The target is an HTH cro/C1-type domain-containing protein from Cyanobacteriota, possibly a single domain of the full protein. Its binding site is a mostly helical, hydrophobic surface bordered by charged residues.

Target sequence: MGKAGQALKQVLEEYGISQYSLSVAMDVERNNVHRWVNEKRDPTAETVVEIVRALKKLNPEASKAFVQIYLGDEQ

Starting minibinder, 92 residues: MSIKEIVEKAEKKAEKALKKIKALIKLAKKKGAPKSEIKALEEAESMLEKALEYFEYALENDSSEEEYYEALLAFVVAYALVRNLRKKILSQ

The predicted pose of the binder on its target:
């Protein structure tokens, strides 16, 4: 699981955001979100930014949490 | 955690990332990485420098939450690019 996917999985679970609702906010297919959460390879830098923007639209606290986890050190 | 506190932590991380990317550029040149990859690293270095300037400006002026967010996004782009390039270069 890539660092962006790990951060995304944690945030979607913590804030009760479905993969479907995120995919709609990003205007992408739902299976793309599923792959980002589960694959070891990080998405492109542009995709990471679009995730941050979409999370902000859905829940600003989730967006802040994502950035913290993505930029943070391992626990 | 407030967006301002996140920016404060990100600024320190960006300072460390600048040191690391300078070392990575030197390593990439030594290993004979393609010029396109070296150019991408140099662009990412410039983006990190601009993000640090943006962080410093935002913190000095007690900027809006939106301004803090835009500074963070600038750093996130550079951070993600460096991660992807580092993995590619170190796998060679």
């Amino acid at each position: 699981m890539g660092k962006a996917g790990q951060a995304l999985k944690q945030v979607l679970e913590e804030y009760g955001i479905s993969q479907y609702s995120l995919s709609v906010a990003m205007d992408v297919e739902r299976n793309n979100v599923h792959r980002w959460v589960n694959e070891k390879r990080d998405p492109t830098a542009e995709t990471v930014v679009e995730i941050v923007r979409a999370l902000k639209k859905l829940n600003p606290e989730a967006s802040k949490a994502f950035v913290q986890i993505y930029l943070g050190d391992e626990q | 955690m407030s967006i301002k506190e996140i920016v404060e932590k990100a600024e320190k991380k960006a300072e460390k990332a600048l040191k690391k990317i300078k070392a990575l550029i030197k390593l990439a040149k030594k290993k004979g990485a393609p010029k396109s990859e070296i150019k991408a690293l140099e662009e990412a270095e410039s983006m990190l420098e601009k993000a640090l300037e943006y962080f410093e400006y935002a913190l000095e002026n007690d900027s809006s939450e939106e301004e803090y967010y835009e500074a963070l996004l600038a750093f996130v782009v550079a951070y993600a690019l460096v991660r992807n390039l580092r993995k590619k270069i170190l796998s060679q």

The binder's helix 3 lies across target A45, V49, V52, V67, Y70 and L71, while helix 1 meets target K64, Q68, L71 and D73. All structures and outcomes here are computed predictions, and none comes from an experiment. Each mutant carries substitutions in the binder and is compared with the reference, the best design so far.

## Mutant 1: F55->L

F55->L would impair recognition of the target. True?

Prediction: Not true; recognition is expected to improve. Neither side chain at this helix 2 position keeps contact with the target, so the interface offers no explanation. L55 joins the reference.

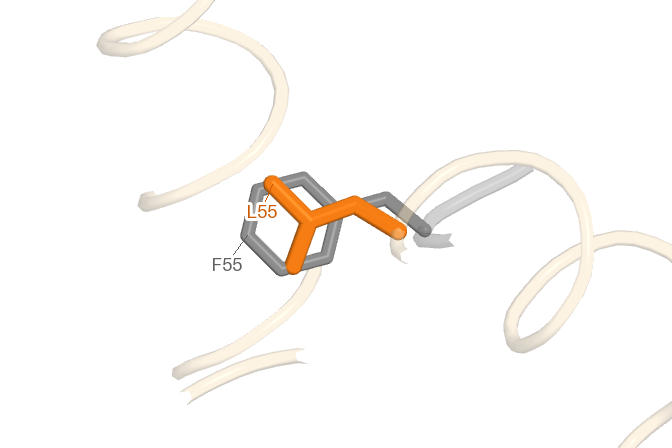
F55->L has no target residue near enough to draw; close-ups show old side chains in gray, new ones in orange and target residues in blue. Dashes in these pictures mark polar contacts in a single prediction; some don't hold up in repeat predictions, and the text doesn't count them.

## Mutant 2: F75->Y

Would the binder bind better or worse after F75->Y?

Prediction: Neither; modelled binding is similar. Both rings rest against target L71 from helix 3, and the added hydroxyl finds no partner. Nearby packing rearranges, and binder K13 loses its hold on target L71. The reference keeps F75.

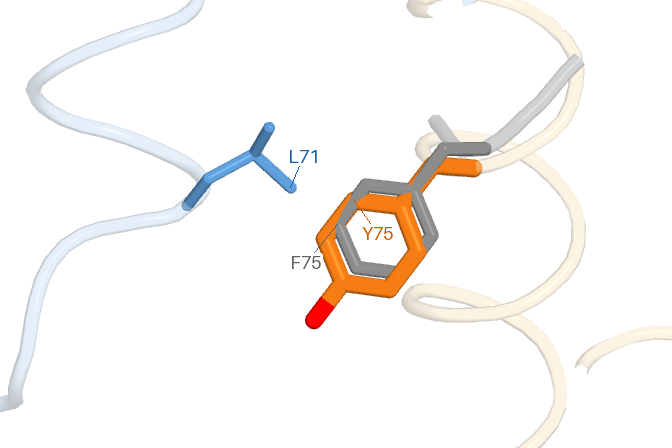
F75->Y beside target L71.

## Mutant 3: L73->E + N84->V

How does L73->E + N84->V compare with the reference?

Prediction: It probably underperforms by a wide margin, and the binder cannot be placed reliably. In the reference, L73 on helix 3 packs against target V52 and R53, while binder N84 only grazes target D42 through A45. Putting a charge on a hydrophobic patch is a plausible cause, though the substitutions are not separated. Both are dropped.

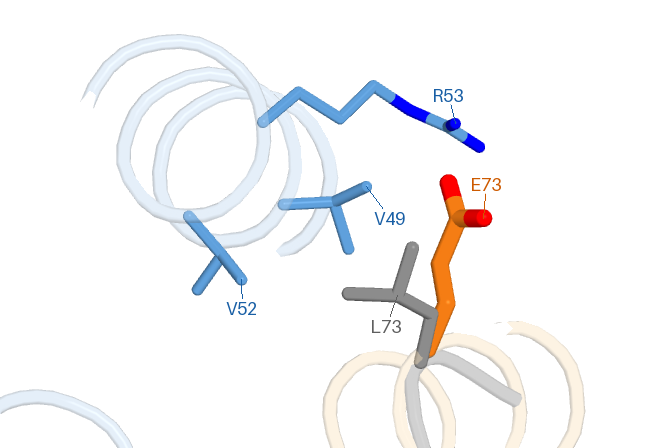
L73->E laid onto the earlier design's pose, with target V49, V52 and R53.

## Mutant 4: Y69->N + L72->N

Y69->N + L72->N makes a better binder than the reference. Agree or disagree?

Prediction: Disagree; predicted binding is far worse, with no dependable placement. On helix 3, Y69 normally touches target V52 and K56 and hydrogen-bonds to S63, while binder L72 covers target V67. Two short, polar asparagines probably cannot replace that packing. Neither is kept.

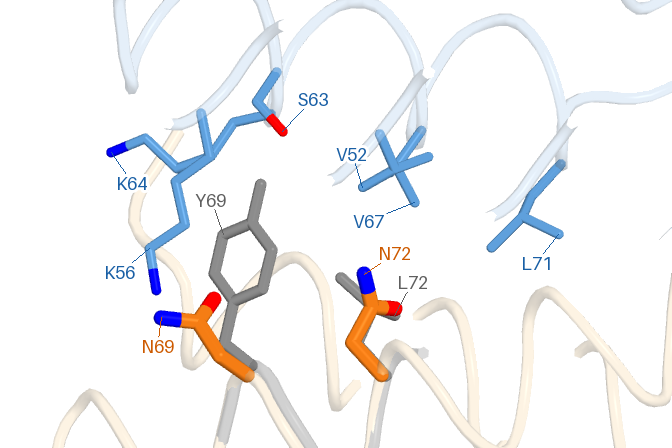
Y69->N + L72->N laid onto the earlier design's pose, with target V52, K56, S63, K64, V67 and L71.

## Mutant 5: K9->F

K9->F would impair recognition of the target. True?

Prediction: Not true; modelled recognition improves. The lysine on helix 1 has no lasting target contact, whereas phenylalanine lies against target Q68, L71 and G72. This new packing seems to outweigh losing binder I6's contact with target Q68 and binder K13's hydrogen bond to the target L71 backbone. F9 is carried forward.

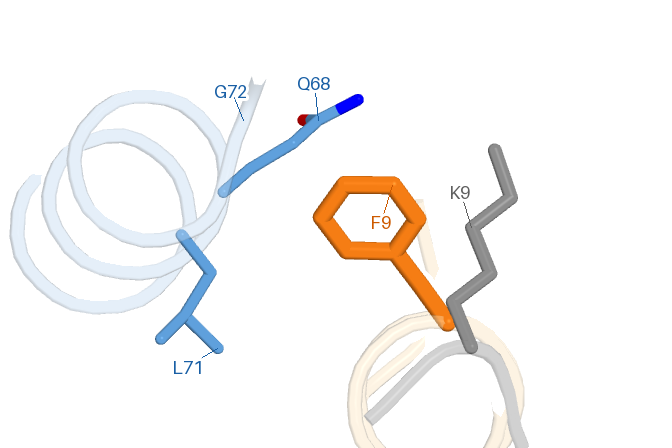
K9->F with target Q68, L71 and G72.

## Mutant 6: I3->M + R83->K

Would binding be better or worse after I3->M + R83->K?

Prediction: Much worse, as computed. On helix 1, methionine touches target K64 just as isoleucine does. On helix 3, R83 packs against target K3, despite their like charges, and Y70, and forms salt bridges with target D42 and E74. Lysine pairs only with target D73.

Binder K87 picks up target D42, but binder K13 loses target D73 and binder Y79 loses its hydrogen bond to target K3. Arginine's broad charged group may organize this network better, although M3 could share the blame. Both substitutions are dropped.

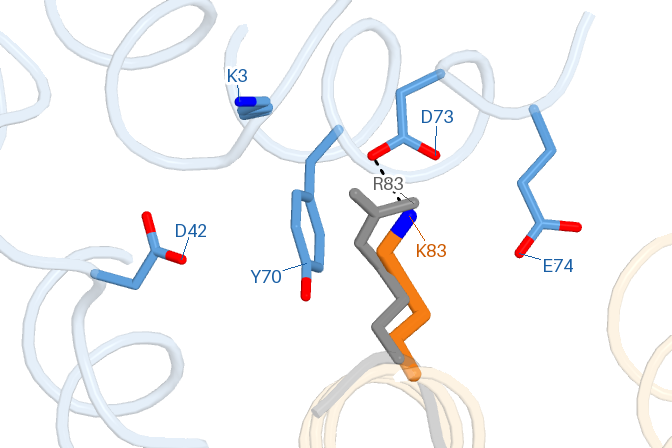
R83->K with target K3, D42, Y70, D73 and E74.

## Mutant 7: I6->L + K13->Q

How does I6->L + K13->Q fare against the reference?

Prediction: It probably outperforms it. On helix 1, L6 keeps isoleucine's contact with target K64 and adds V67 and Q68. Binder Q13 trades lysine's salt bridge with target D73 for a hydrogen bond, and also packs against target L71 and hydrogen-bonds to its backbone. Binder K16 takes over the salt bridge. Either substitution could supply the gain, and both enter the reference.

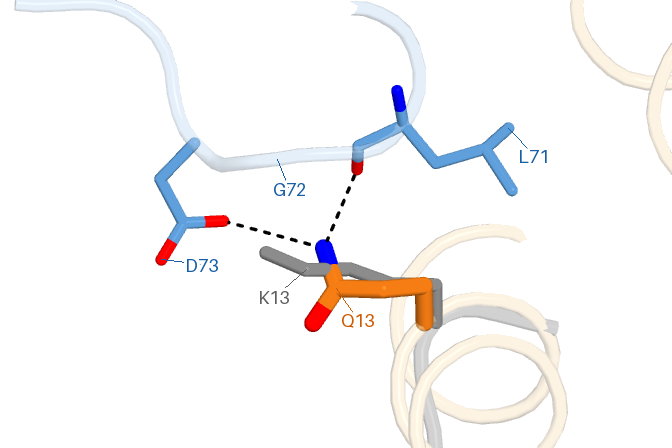
K13->Q with target L71, G72 and D73.

## Mutant 8: E42->K

The E42->K mutant binds better than the reference. Agree or disagree?

Prediction: Disagree; expected binding is about equal. This helix 2 position holds no target contact with either charge, which may be why the reversal matters little. E42 stays.

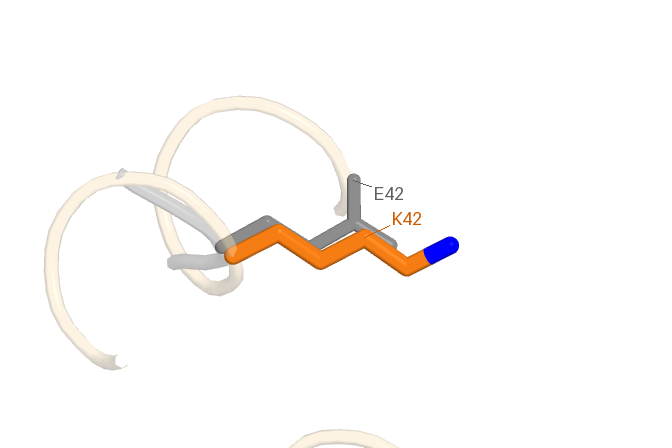
E42->K, with no target residue close enough to draw.

## Mutant 9: Q13->N

Q13->N would impair recognition of the target. True?

Prediction: True; recognition is predicted to suffer. Asparagine offers the same amide on a side chain one carbon shorter. It only brushes target L71, losing the hydrogen bonds to that residue's backbone and to target D73, so reach appears to matter. Q13 stays.

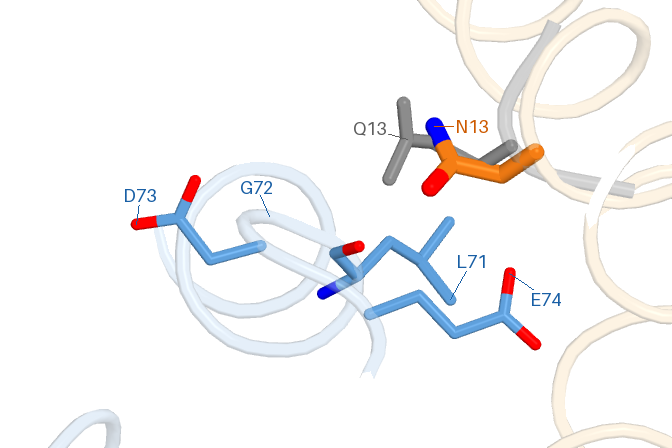
Q13->N with target L71, G72, D73 and E74.

## Mutant 10: D62->P

Would the binder bind better or worse after D62->P?

Prediction: Neither; computed binding is similar. This loop position has no persistent target contact before or after, and it apparently tolerates proline's restricted backbone. The reference keeps D62.

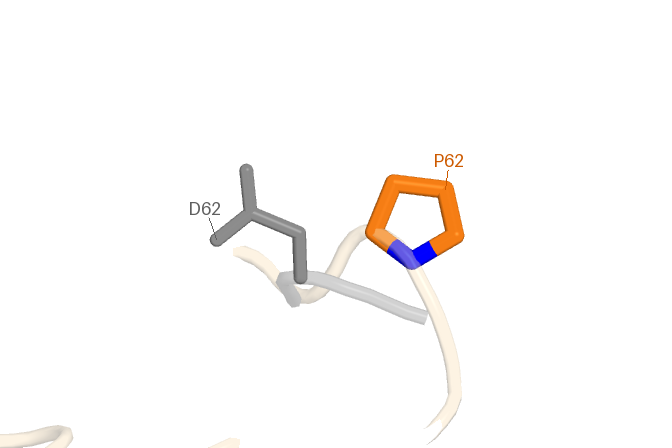
D62->P, with no target residue near enough to show.

## Mutant 11: Q13->N + E67->Q

How does Q13->N + E67->Q compare with the reference?

Prediction: It probably underperforms. N13 again gives up the hydrogen bonds to target L71 and D73, while position 67 on helix 3 has no stable target contact in either form. Binder V76 gains contact with target V67, but the outcome resembles Q13->N alone, pointing to the shorter amide. Neither substitution is kept.

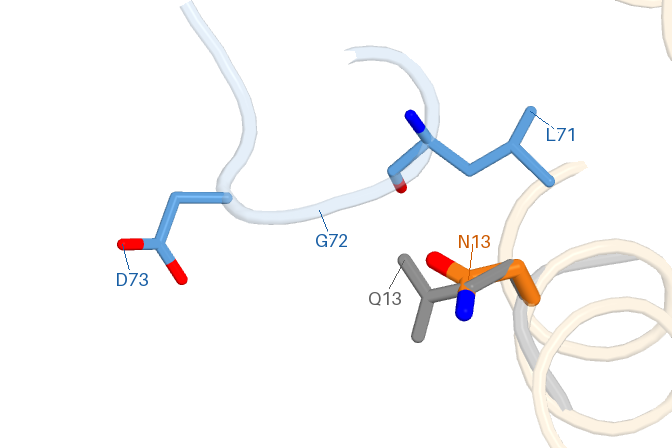
Q13->N with target L71, G72 and D73.

## Mutant 12: Y69->E

Y69->E makes a better binder than the reference. Agree or disagree?

Prediction: Disagree; modelled binding is about equal. Tyrosine's packing against target K56 becomes a salt bridge, but binder E66 loses its own bridge to that lysine, so the changes may cancel. Tyrosine appears dispensable here, hinting that L72->N contributes to mutant 4's decline, though it is never tested alone. Y69 stays.

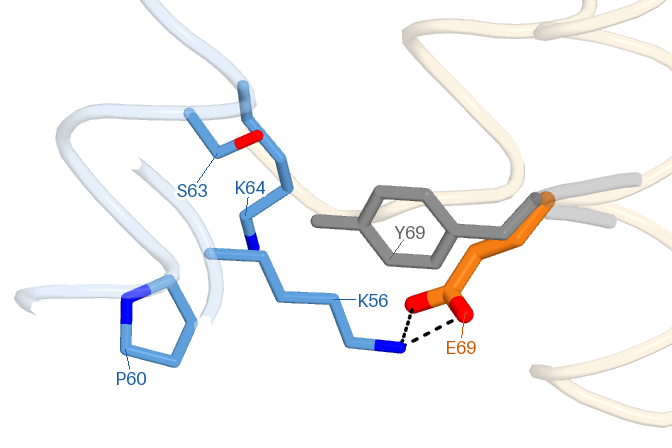
Y69->E with target K56, P60, S63 and K64.

## Mutant 13: L73->R

L73->R would impair recognition of the target. True?

Prediction: True; predicted recognition falls sharply. Leucine's packing against target V52 and R53 disappears. Arginine instead touches target V49 and forms salt bridges with target E46 and E50, close to the like charge of R53. The binder shifts, and its I3 loses target K64. Together with mutant 3, this suggests that a charge of either sign is a poor replacement for leucine's hydrophobic fit. L73 stays.

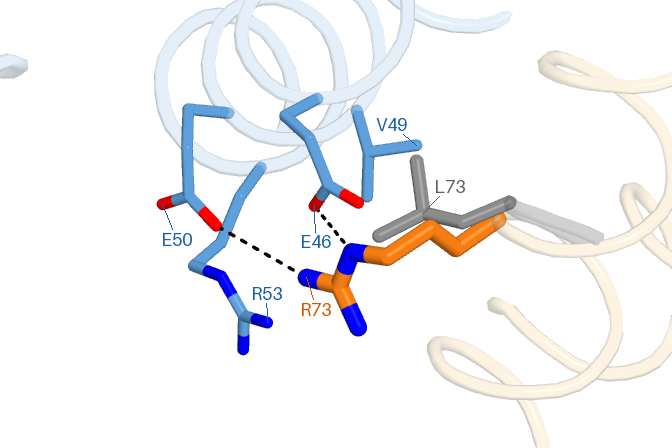
L73->R with target E46, V49, E50 and R53, the old binder laid onto the new pose.

## Mutant 14: M1->S

Would binding be better or worse after M1->S?

Prediction: Neither; it is expected to be similar. At the binder's N-terminus, serine loses methionine's packing against target Q68 but keeps the backbone hydrogen bond to target K64. The side chain seems to contribute little, and M1 stays.

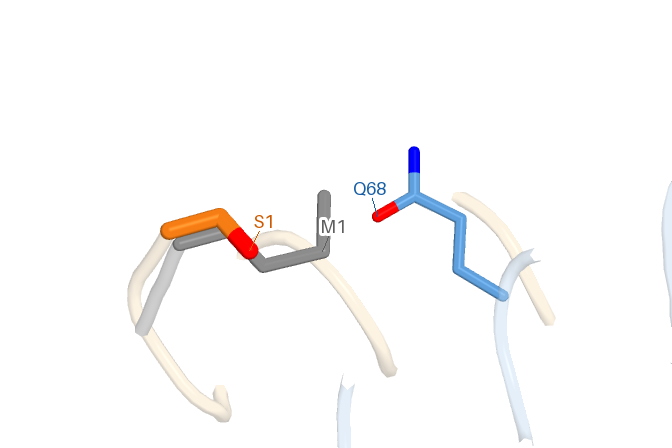
M1->S beside target Q68.

## Mutant 15: N84->M

How does N84->M fare against the reference?

Prediction: It probably matches it. Asparagine, late in helix 3, hydrogen-bonds to the target P43 backbone, whereas methionine finds no lasting partner. Binder Q13, L72 and L81 also lose packing, so the contacts do not explain the even result. N84 stays.

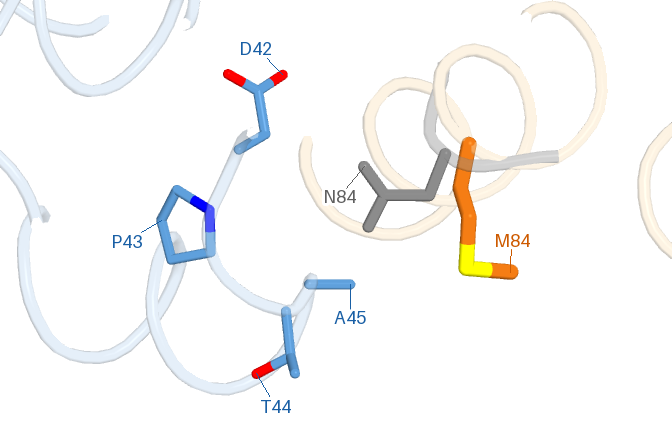
N84->M with target D42, P43, T44 and A45.

## Mutant 16: L81->F

The L81->F mutant binds better than the reference. Agree or disagree?

Prediction: Disagree; computed binding is about equal. Leucine on helix 3 sits against target A45, which the larger ring only skims. New contacts from binder V76 to target V67 and binder A80 to target V48 may compensate. L81 stays.

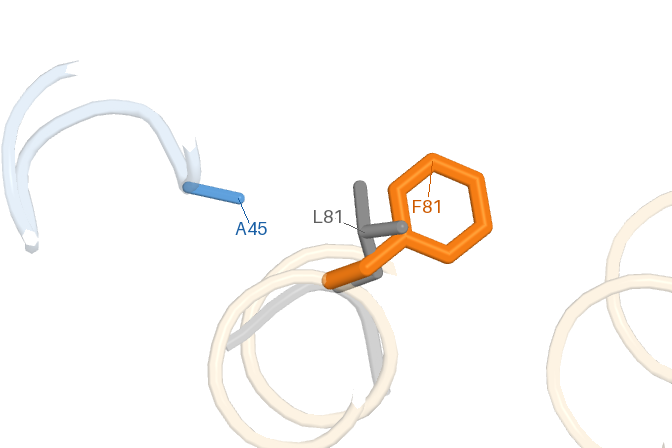
L81->F beside target A45.

## What this target wants

The best design carries F55->L + K9->F + I6->L + K13->Q. It is predicted to bind far better than the start, with a confidently modelled interface.

Final sequence: MSIKELVEFAEKQAEKALKKIKALIKLAKKKGAPKSEIKALEEAESMLEKALEYLEYALENDSSEEEYYEALLAFVVAYALVRNLRKKILSQ

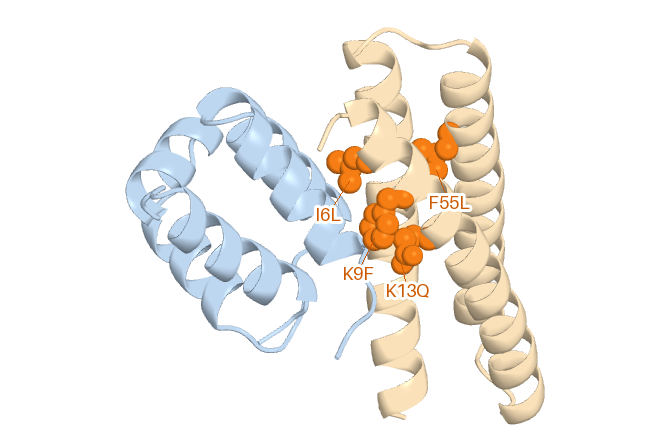
The final complex, with the target in pale blue, the binder in pale orange and side chains that differ from the start as orange spheres.

Along binder helix 3, the predictions favor a hydrophobic face: L73 against target V52 and R53, L72 against target V67, and aromatic rings at 75 and 79 against target L71. They also appear to favor arginine at 83, bridging target D42 and E74, although the evidence for positions 72 and 83 comes from paired substitutions.

On helix 1, they favor side chains that cover target K64 through D73: an aromatic ring at 9, and leucine at 6 together with a glutamine at 13 long enough to reach the target backbone. Away from the interface, leucine is preferred to phenylalanine at binder position 55. The substitutions tried alone at binder positions 1, 42, 62, 69, 75, 81 and 84 make little difference.

The predictions argue against a charge at binder position 73, a shorter amide at 13, and the pairs Y69->N + L72->N and I3->M + R83->K. Overall, they favor preserving the hydrophobic center and extending packing and hydrogen bonds around target L71.